# An antibody Fv against a VRR-NUC domain-containing protein

The surface this binder covers is a patchwork of helices, loops and a little strand, where prolines and alanines lie among charged side chains. It belongs to a VRR-NUC domain-containing protein from Alcaligenaceae. All the structures and binding effects we will look at are computed, not measured.

Target sequence: MRESLIEAHGLRLLTAAGQLFLKFTSPARRSVPDRIRLAPIPPEHRELVARYVSFVELKATGKKPTAAQEREHARLRALGYDVRVIDSKAGVNDYVNEVTT

Starting binder: VH: EVTLKESGPALVKPTQTLTLTCTFSGFSLSISIYGVGWIRQPPGKALEWLANIRSDDTKDYNPSLKNRLTISKDTSKNQVVLTMTNMDPVDTATYYCARVNNSLLDVWGQGTMVTVSS VL: DIQMTQSPSSLSASVGDRVTITCLASEDIGPVVAWYQQKPGKAPKLLIYANRQLESGVPSRFSGSGSGTDYTLTISSLQPEDFATYYCQQYTLLPWTFGGGTKVEIK

A model of the two together, with the target as the first chain:
């Protein structure tokens, strides 16, 4: 059975179960796993998960997320994942301090 | 334990501006995933979402009311303030604030009844 | 705007009955539906989030199901304390919208 058929089967089942099964790629980093699975986080665990996992949108200074990016951010937040939008070195410094201390 | 409490006038005259304060405890708006939302419910009718403010000061308003609503926060006081202009008898409702836990309204205040009449 | 059409608007059932409440979204909203219980004079209480996830402290007789545009809240064995109005809500797209409510009366 071809890998694409196995992957499509998983995508169908997880989507029906209310989870995200997203392609996972890193252009500068070969051999990363094919997919990341994101399940809904219970409200009482969201603060804890946010200490270890966040999704970060980096923008040029003064730039805002596009409408398409905002829709994707909304999907992630709806499952309880922390989404940050950062458009400056100072913003990156603040974020790094928050997540490393 | 997370709690929220609404405060403001019980009676407002038509055309006046309503100001409601949500005072909360058990969480902080310094934490990125949290926010506070406002929802209203006319007597015997369905719930209507009004506005949210998140920890990063992102503000969202119901487009049907956006020109009438202003939301702000004071993180150090654990307070969120909603202002609604040009009140009308159809705005008579119970007004709730609730914690926004990454889009989920997971804990609600008890609500405050606001009557708009002359 | 996403409209949430909830049915029935009211129902009467006996203790022990299986109760089903339906919520139809005007377009595909994905897995992010919440269900609330509201008793007279009280604030809504979250029962279910993300379509089928049970909030902490909520009895297992409550369950959520569905996908796409069709969502269902089920109470498998109705108890006397389940007298309330139930609301669905989508929280995928702004403005967040609620169903019209279903009043459950125990006969």
């Amino acid at each position: 059975m071809r890998e694409s058929l196995i992957e499509a089967h998983g995508l169908r089942l997880l989507t029906a179960a209310g989870q995200l099964f997203l392609k996972f790629t890193s252009p500068a980093r070969r051999s990363v796993p094919d997919r990341i699975r994101l399940a809904p986080i219970p409200p009482e665990h969201r603060e804890l998960v946010a200490r270890y996992v966040s999704f970060v949108e980096l923008k040029a200074t003064g730039k805002k997320p596009t409408a398409a990016q905002e829709r994707e951010h909304a999907r992630l937040r709806a499952l309880g994942y922390d989404v940050r939008v950062i458009d400056s070195k100072a913003g990156v410094n603040d974020y790094v301090n928050e997540v490393t201390t | 334990e997370v709690t929220l409490k609404e405060s403001g006038p019980a009676l407002v005259k038509p055309t006046q501006t309503l100001t409601l304060t949500c005072t909360f405890s058990g969480f902080s708006l310094s934490i990125s995933i949290y926010g506070v939302g406002w929802i209203r419910q006319p007597p015997g009718k369905a719930l209507e979402w009004l506005a949210n403010i998140r920890s990063d000061d992102t503000k969202d308003y119901n487009p049907s009311l956006k020109n009438r609503l202003t939301i702000s926060k004071d993180t150090s006081k654990n307070q969120v303030v909603l202002t609604m202009t040009n009140m009308d008898p159809v705005d008579t409702a119970t007004y709730y604030c609730a914690r926004v836990n990454n889009s989920l309204l997971d804990v609600w205040g008890q609500g405050t009844m606001v009557t708009v009449s002359s | 705007d996403i409209q949430m059409t909830q049915s029935p608007s009211s129902l009467s059932a006996s203790v022990g009955d299986r109760v089903t409440i339906t919520c139809l979204a005007s377009e595909d909203i994905g897995p992010v539906v919440a269900w609330y219980q509201q008793k007279p004079g009280k604030a809504p209480k979250l029962l279910i989030y993300a379509n089928r996830q049970l909030e902490s402290g909520v009895p297992s007789r409550f369950s959520g199901s569905g996908s796409g545009t069709d969502y269902t809240l089920t109470i498998s064995s109705l108890q006397p304390e389940d007298f309330a109005t139930y609301y669905c809500q989508q929280y995928t797209l702004l403005p967040w919208t609620f169903g019209g409510g279903t009043k459950v009366e125990i006969k």

HC and LC mark the binder's heavy and light chains, each numbered sequentially rather than by an antibody convention. Residues without a chain label belong to the target. Each step makes replacements in the parent, the best design so far.

## The heavy and light loops across the site

We begin with HC I31H + HC D106F + LC R52V, which is computed to be strongly unfavorable. In the parent, HC I31 in CDR-H1 rests on E47, HC D106 in CDR-H3 rests on P43, and LC R52 in CDR-L2 hydrogen-bonds to the A16 backbone. The variant cannot be placed reliably on the target, so we cannot say which change does the damage.

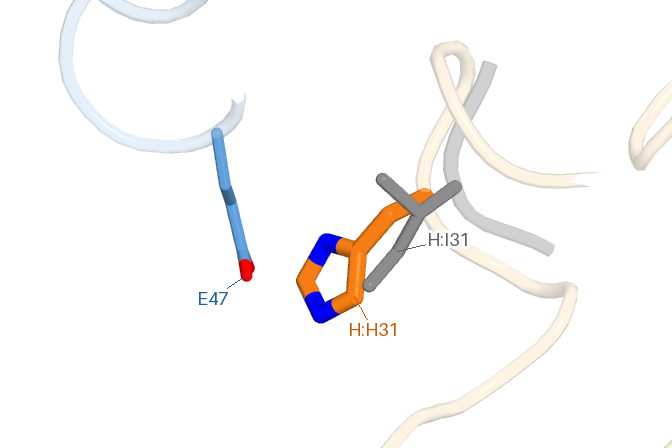
HC I31H beside E47, with the old side chain in gray, the new one in orange and the target in blue. Only one of the repeated predictions is pictured each time, with dashes for its possible hydrogen bonds; some don't hold up in repeat predictions, and the text doesn't count them.

Next, LC P31F in CDR-L1 comes out ahead in the prediction and becomes the parent. Proline touches G18, whereas phenylalanine reaches L20, R75 and L79, plausibly burying more nonpolar surface. Nearby, LC E27 gains a salt bridge and LC D28 a backbone hydrogen bond to R71, and LC V32 meets R75. HC L104 and HC D106 lose their packing.

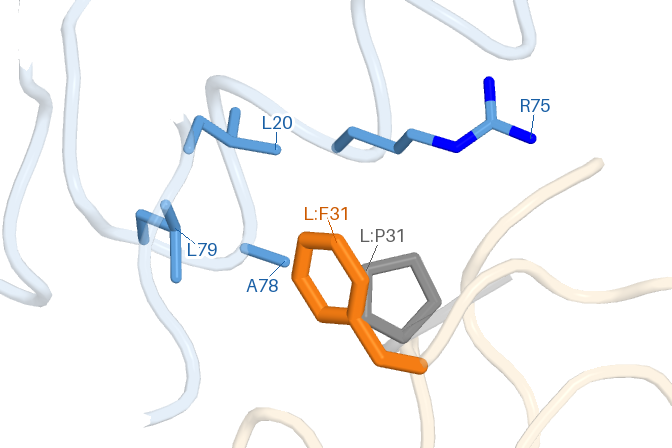
LC P31F among L20, R75, A78 and L79, with the old binder laid onto the new pose.

HC R54L + LC E27D + LC Y49R + LC S56A falls far behind in the prediction. It removes a like-charge pairing with R77, but also shortens the acid that bridges to R71, swaps the framework ring on P43 for a charge, and trims a serine near E44. No dependable pose emerges to separate these effects.

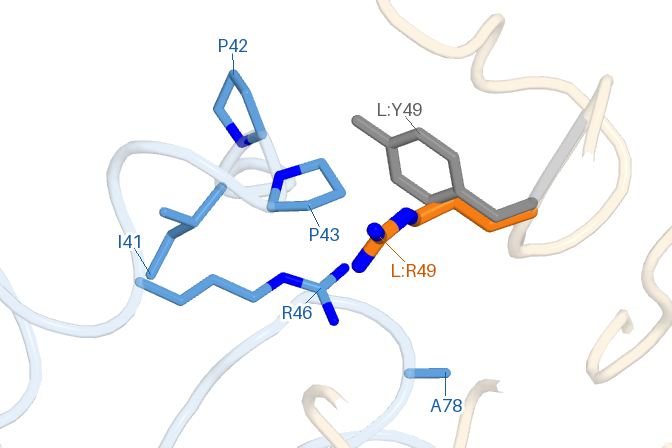
LC Y49R near I41, P42, P43 and R46, with the variant laid onto the parent's pose.

HC S103I in CDR-H3 is computed to be neutral and is not kept. Serine only grazes R77 and A78, while isoleucine lies against both and against A74. More contact, then, need not mean stronger predicted binding.

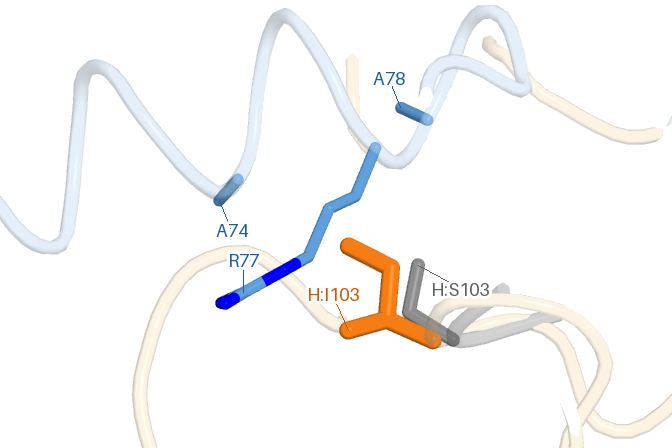
HC S103I beside A74, R77 and A78.

The LC F31K + LC Q53Y + LC T92W variant is expected to be a weaker binder. Lysine trades the ring's nonpolar contacts for a hydrogen bond to the T15 backbone. Tyrosine adds a bond to the A17 backbone, and tryptophan covers A74 and R75, but CDR-L1 loses its polar links to R71. The losses appear to outweigh the gains, and the parent stays.

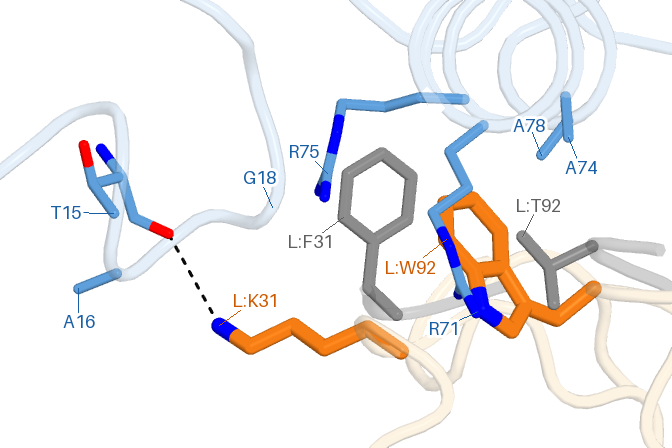
LC F31K + LC T92W with T15, G18, R71, A74 and R75.

## CDR-H3 and the target from R71 to Y81

HC N102T is computed to be favorable, and we carry it forward. Asparagine hydrogen-bonds to the backbone of G80 and Y81. Threonine gives up those bonds, stays against R77 and G80, and adds packing with Y81. Perhaps a compact, branched side chain fits this loop better than an amide that is costly to pull out of water.

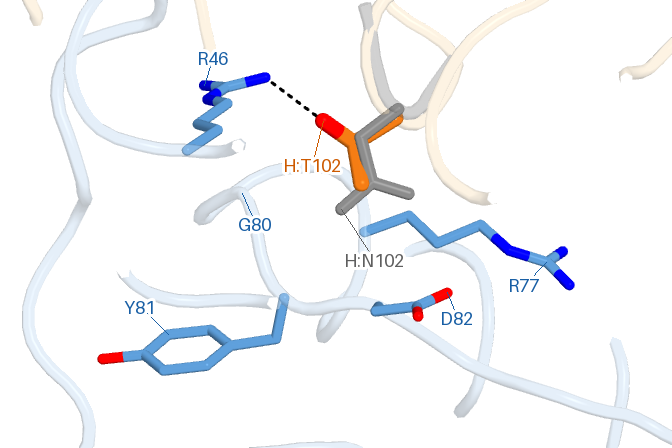
HC N102T among R46, R77, G80, Y81 and D82.

LC V32I + LC Q53Y + LC T92W + LC W96F comes out ahead in the prediction and is the new parent. In CDR-L3, LC W92 spreads over R71, A74 and R75 and bonds to the R71 backbone, where threonine hardly reaches the helix. LC Y53 keeps P40 and adds hydrogen bonds to Q19 and the A17 backbone. LC I32 retains R75 and A78, LC F96 makes no lasting contact, and CDR-L1 again loses its polar links to R71.

No single replacement can take the credit. Still, two of them also appeared with LC F31K, which suggests that the lysine was the liability there.

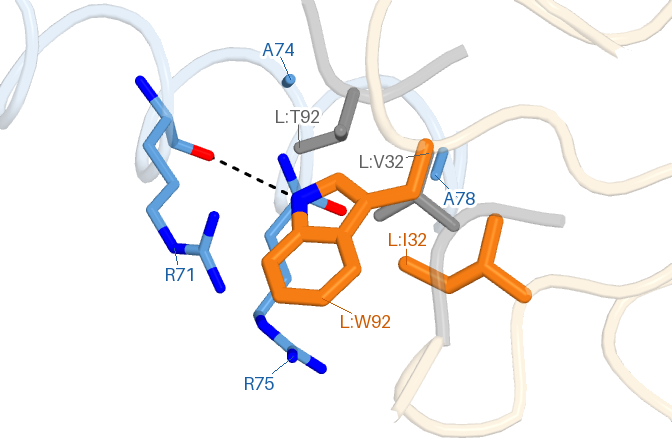
LC T92W + LC V32I beside R71, A74, R75 and A78.

## The proline patch and the flanking loops

LC Y49F comes out level in the prediction, so the tyrosine stays. This framework residue lies on P42 and P43, and phenylalanine covers P40 through P43. The hydroxyl seems dispensable.

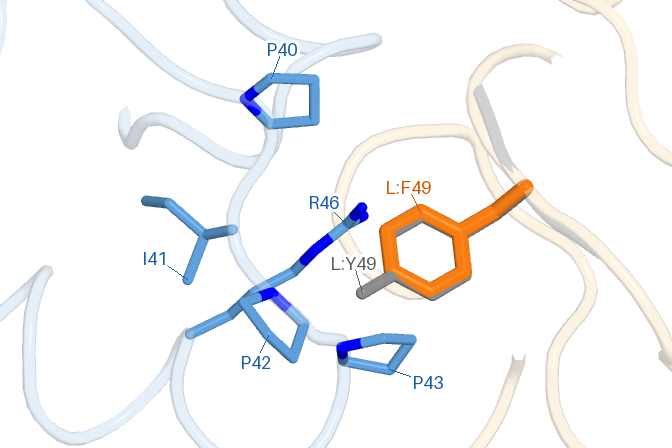
LC Y49F with P40, I41, P42, P43 and R46.

With HC S32R + LC R52S + LC E55L, the design is expected to be a stronger binder, and all three are kept. LC L55 removes an acid from beside E44 and settles on P43, which plausibly eases repulsion. LC S52 mostly withdraws from A17. HC R32 gives up serine's hydrogen bonds to D82 and R84 and lies against R84 and E98, despite sharing a charge with R84. Their separate contributions are unknown.

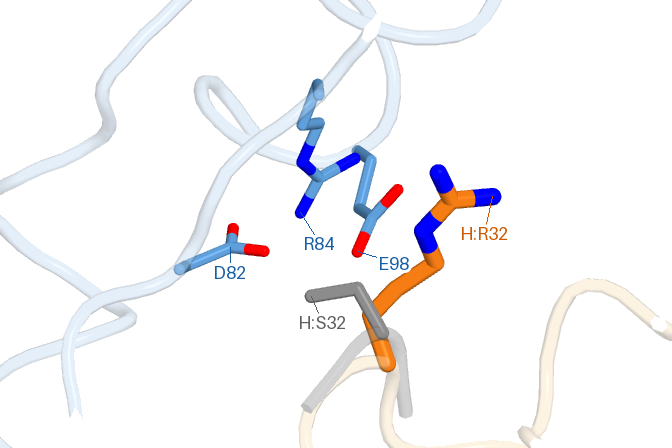
HC S32R near D82, R84 and E98.

LC L94P in CDR-L3 leaves the prediction about where it was and is set aside. Neither residue holds a contact with the target. Elsewhere, HC R32 gains a salt bridge to D82 and the HC T102 backbone bonds to R46, without evident benefit.

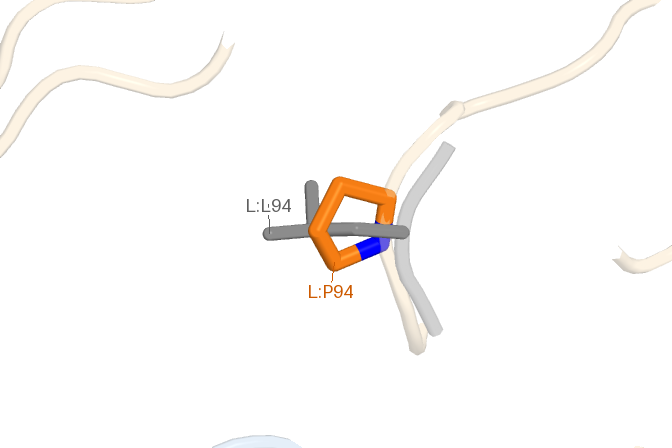
LC L94P, with no target residue close enough to draw.

HC R32Y + HC N101Y + LC I32L + LC Y53T is computed to be highly unfavorable. In the parent, HC N101 hydrogen-bonds with P43 and R46, and LC Y53 with A17 and Q19. A bulky ring at the first site or a short side chain at the second could disrupt these bonds, while the other replacements alter residues facing R84 and R75. The variant's placement is too uncertain to tell.

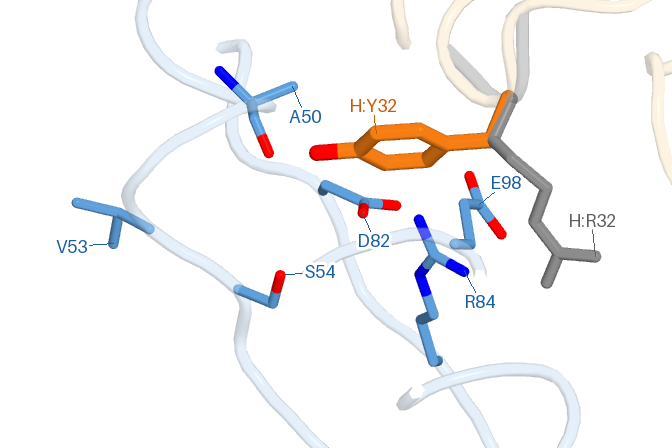
HC R32Y near A50, D82, R84 and E98, with the variant laid onto the parent's pose.

LC G30L in CDR-L1 makes no clear computed difference, and glycine stays. Its backbone hydrogen bond to R75 gives way to leucine packing against the same residue, apparently an even trade.

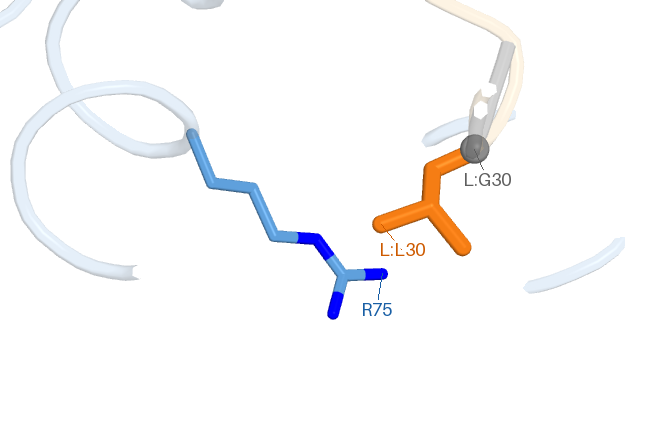
LC G30L beside R75.

LC S56F in CDR-L2 is expected to bind about as well as the parent and is not adopted. Both side chains merely brush E44, so the ring seems to find little to cover.

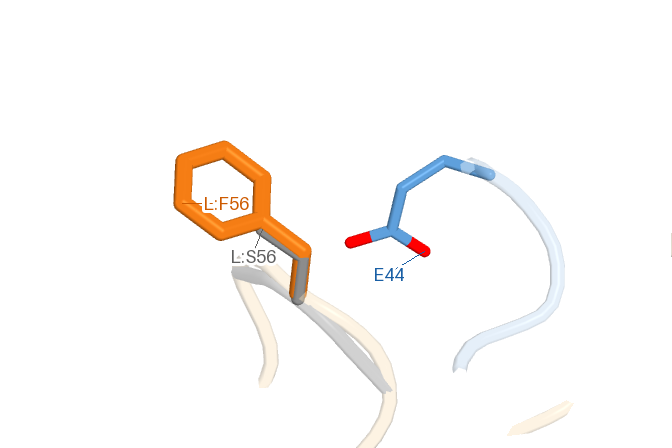
LC S56F beside E44.

## The heavy chain around P43, R46 and D82

HC D106R comes out far behind in the prediction. Both residues sit against P43, so the contacts do not explain the drop. Aspartate may support the shape of CDR-H3 or suit the arginine-rich target surface. Either reading would also fit the poor result of the step containing HC D106F.

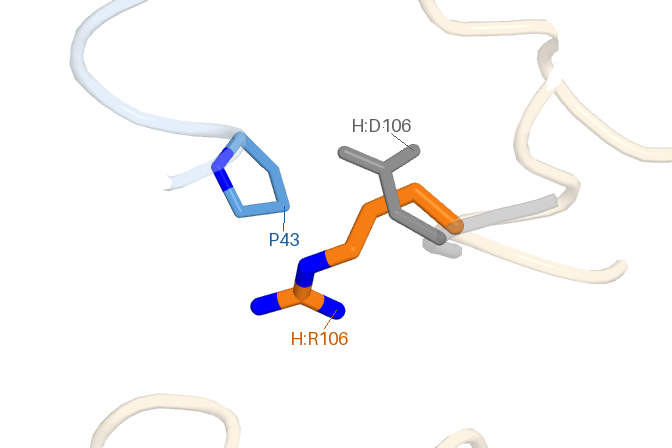
HC D106R beside P43.

HC R32Y + HC T102L + LC A50T is computed to be neutral, leaving the parent unchanged. Tyrosine removes the like-charge pairing and rests on D82 and R84. Leucine extends threonine's contacts to R46, Y81 and D82, while LC T50 stays on P40. Since HC R32Y is tolerated here, it is unlikely to be the sole cause of the earlier large drop.

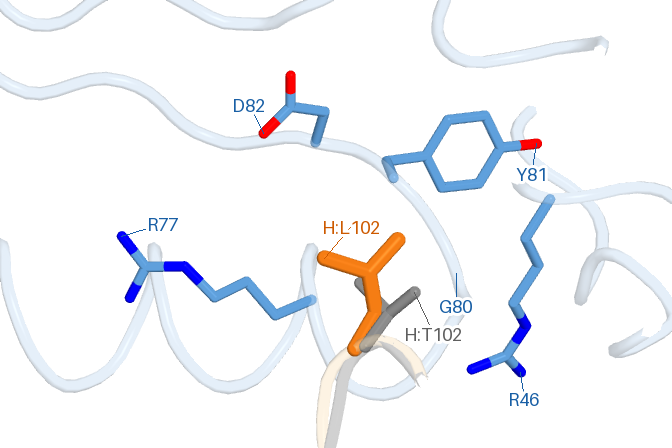
HC T102L among R46, R77, G80, Y81 and D82.

HC I31N + HC I33N + HC T102Y + HC L104D gives a design expected to be a weaker binder. The two CDR-H1 asparagines exchange nonpolar packing for hydrogen bonds to E47 and D82, and HC Y34 loses its bond to E47. HC Y102 leaves R77 and bonds to the R46 backbone, while HC D104 forms a salt bridge with R46. The new polar contacts may not repay the lost packing and the cost of shedding water.

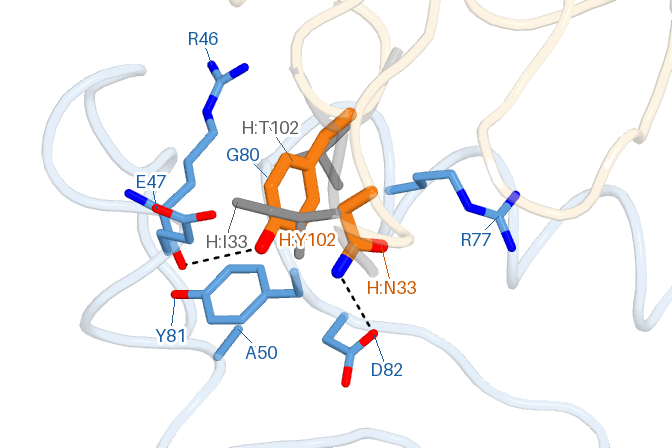
HC T102Y + HC I33N with R46, E47, G80, Y81 and D82.

HC I31V + HC S103I + HC L104N + LC G30F is computed to be strongly unfavorable. Valine keeps E47, isoleucine only skims R77 and A78, and asparagine bonds to R46. LC F30 leans on R75 in place of glycine's backbone bond, while LC I32 loses R75, LC W92 loses its bond to R71, and LC L93 leaves R71. A disturbed grip on this helix is a plausible cause, though no replacement is isolated.

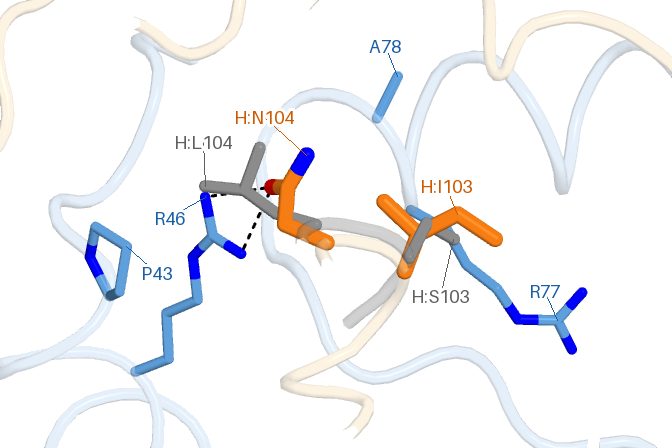
HC S103I + HC L104N near P43, R46, R77 and A78.

## The whole interface

The best design carries HC S32R + HC N102T + LC P31F + LC V32I + LC R52S + LC Q53Y + LC E55L + LC T92W + LC W96F. It comes out far ahead of the start in the prediction, with a confidently modelled interface.

Final binder: VH: EVTLKESGPALVKPTQTLTLTCTFSGFSLSIRIYGVGWIRQPPGKALEWLANIRSDDTKDYNPSLKNRLTISKDTSKNQVVLTMTNMDPVDTATYYCARVNTSLLDVWGQGTMVTVSS VL: DIQMTQSPSSLSASVGDRVTITCLASEDIGFIVAWYQQKPGKAPKLLIYANSYLLSGVPSRFSGSGSGTDYTLTISSLQPEDFATYYCQQYWLLPFTFGGGTKVEIK

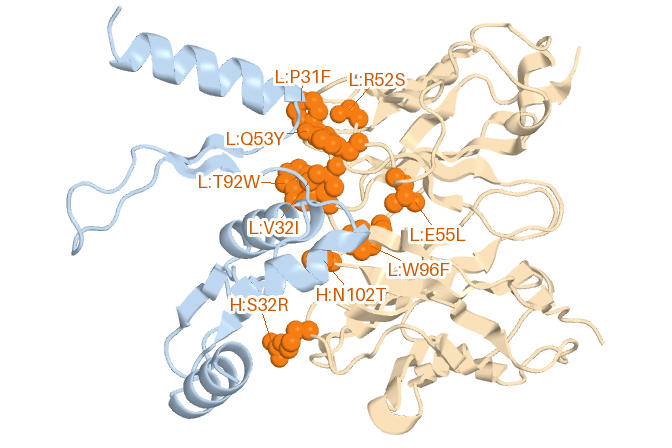
The final complex, with the target pale blue, the binder pale orange and the side chains that differ from the start as orange spheres.

So what does this target want? The clearest predicted preferences, each isolated by a single replacement, are phenylalanine at LC 31 and a compact threonine at HC 102 against R77 and G80. The phenylalanine ends up on T15, A16 and G18, so its exact seat is less certain than its benefit.

On evidence from combined replacements, the predictions favor a large aromatic at LC 92 and a branched hydrophobe at LC 32 along the R71 to A78 helix. Over the prolines they favor a hydrogen-bonding tyrosine at LC 53 and a nonpolar residue in place of the acid at LC 55, with either ring serving at LC 49. The best design also retains the HC I31 and HC I33 packing around E47, and the hydrogen bonds of HC Y34 and HC N101.

The predictions argue against arginine in place of HC D106 and, less directly, against lysine at LC 31 or polar substitutes for the CDR-H1 isoleucines. Extra bulk alone at HC 103, LC 30 or LC 56 brings no computed gain.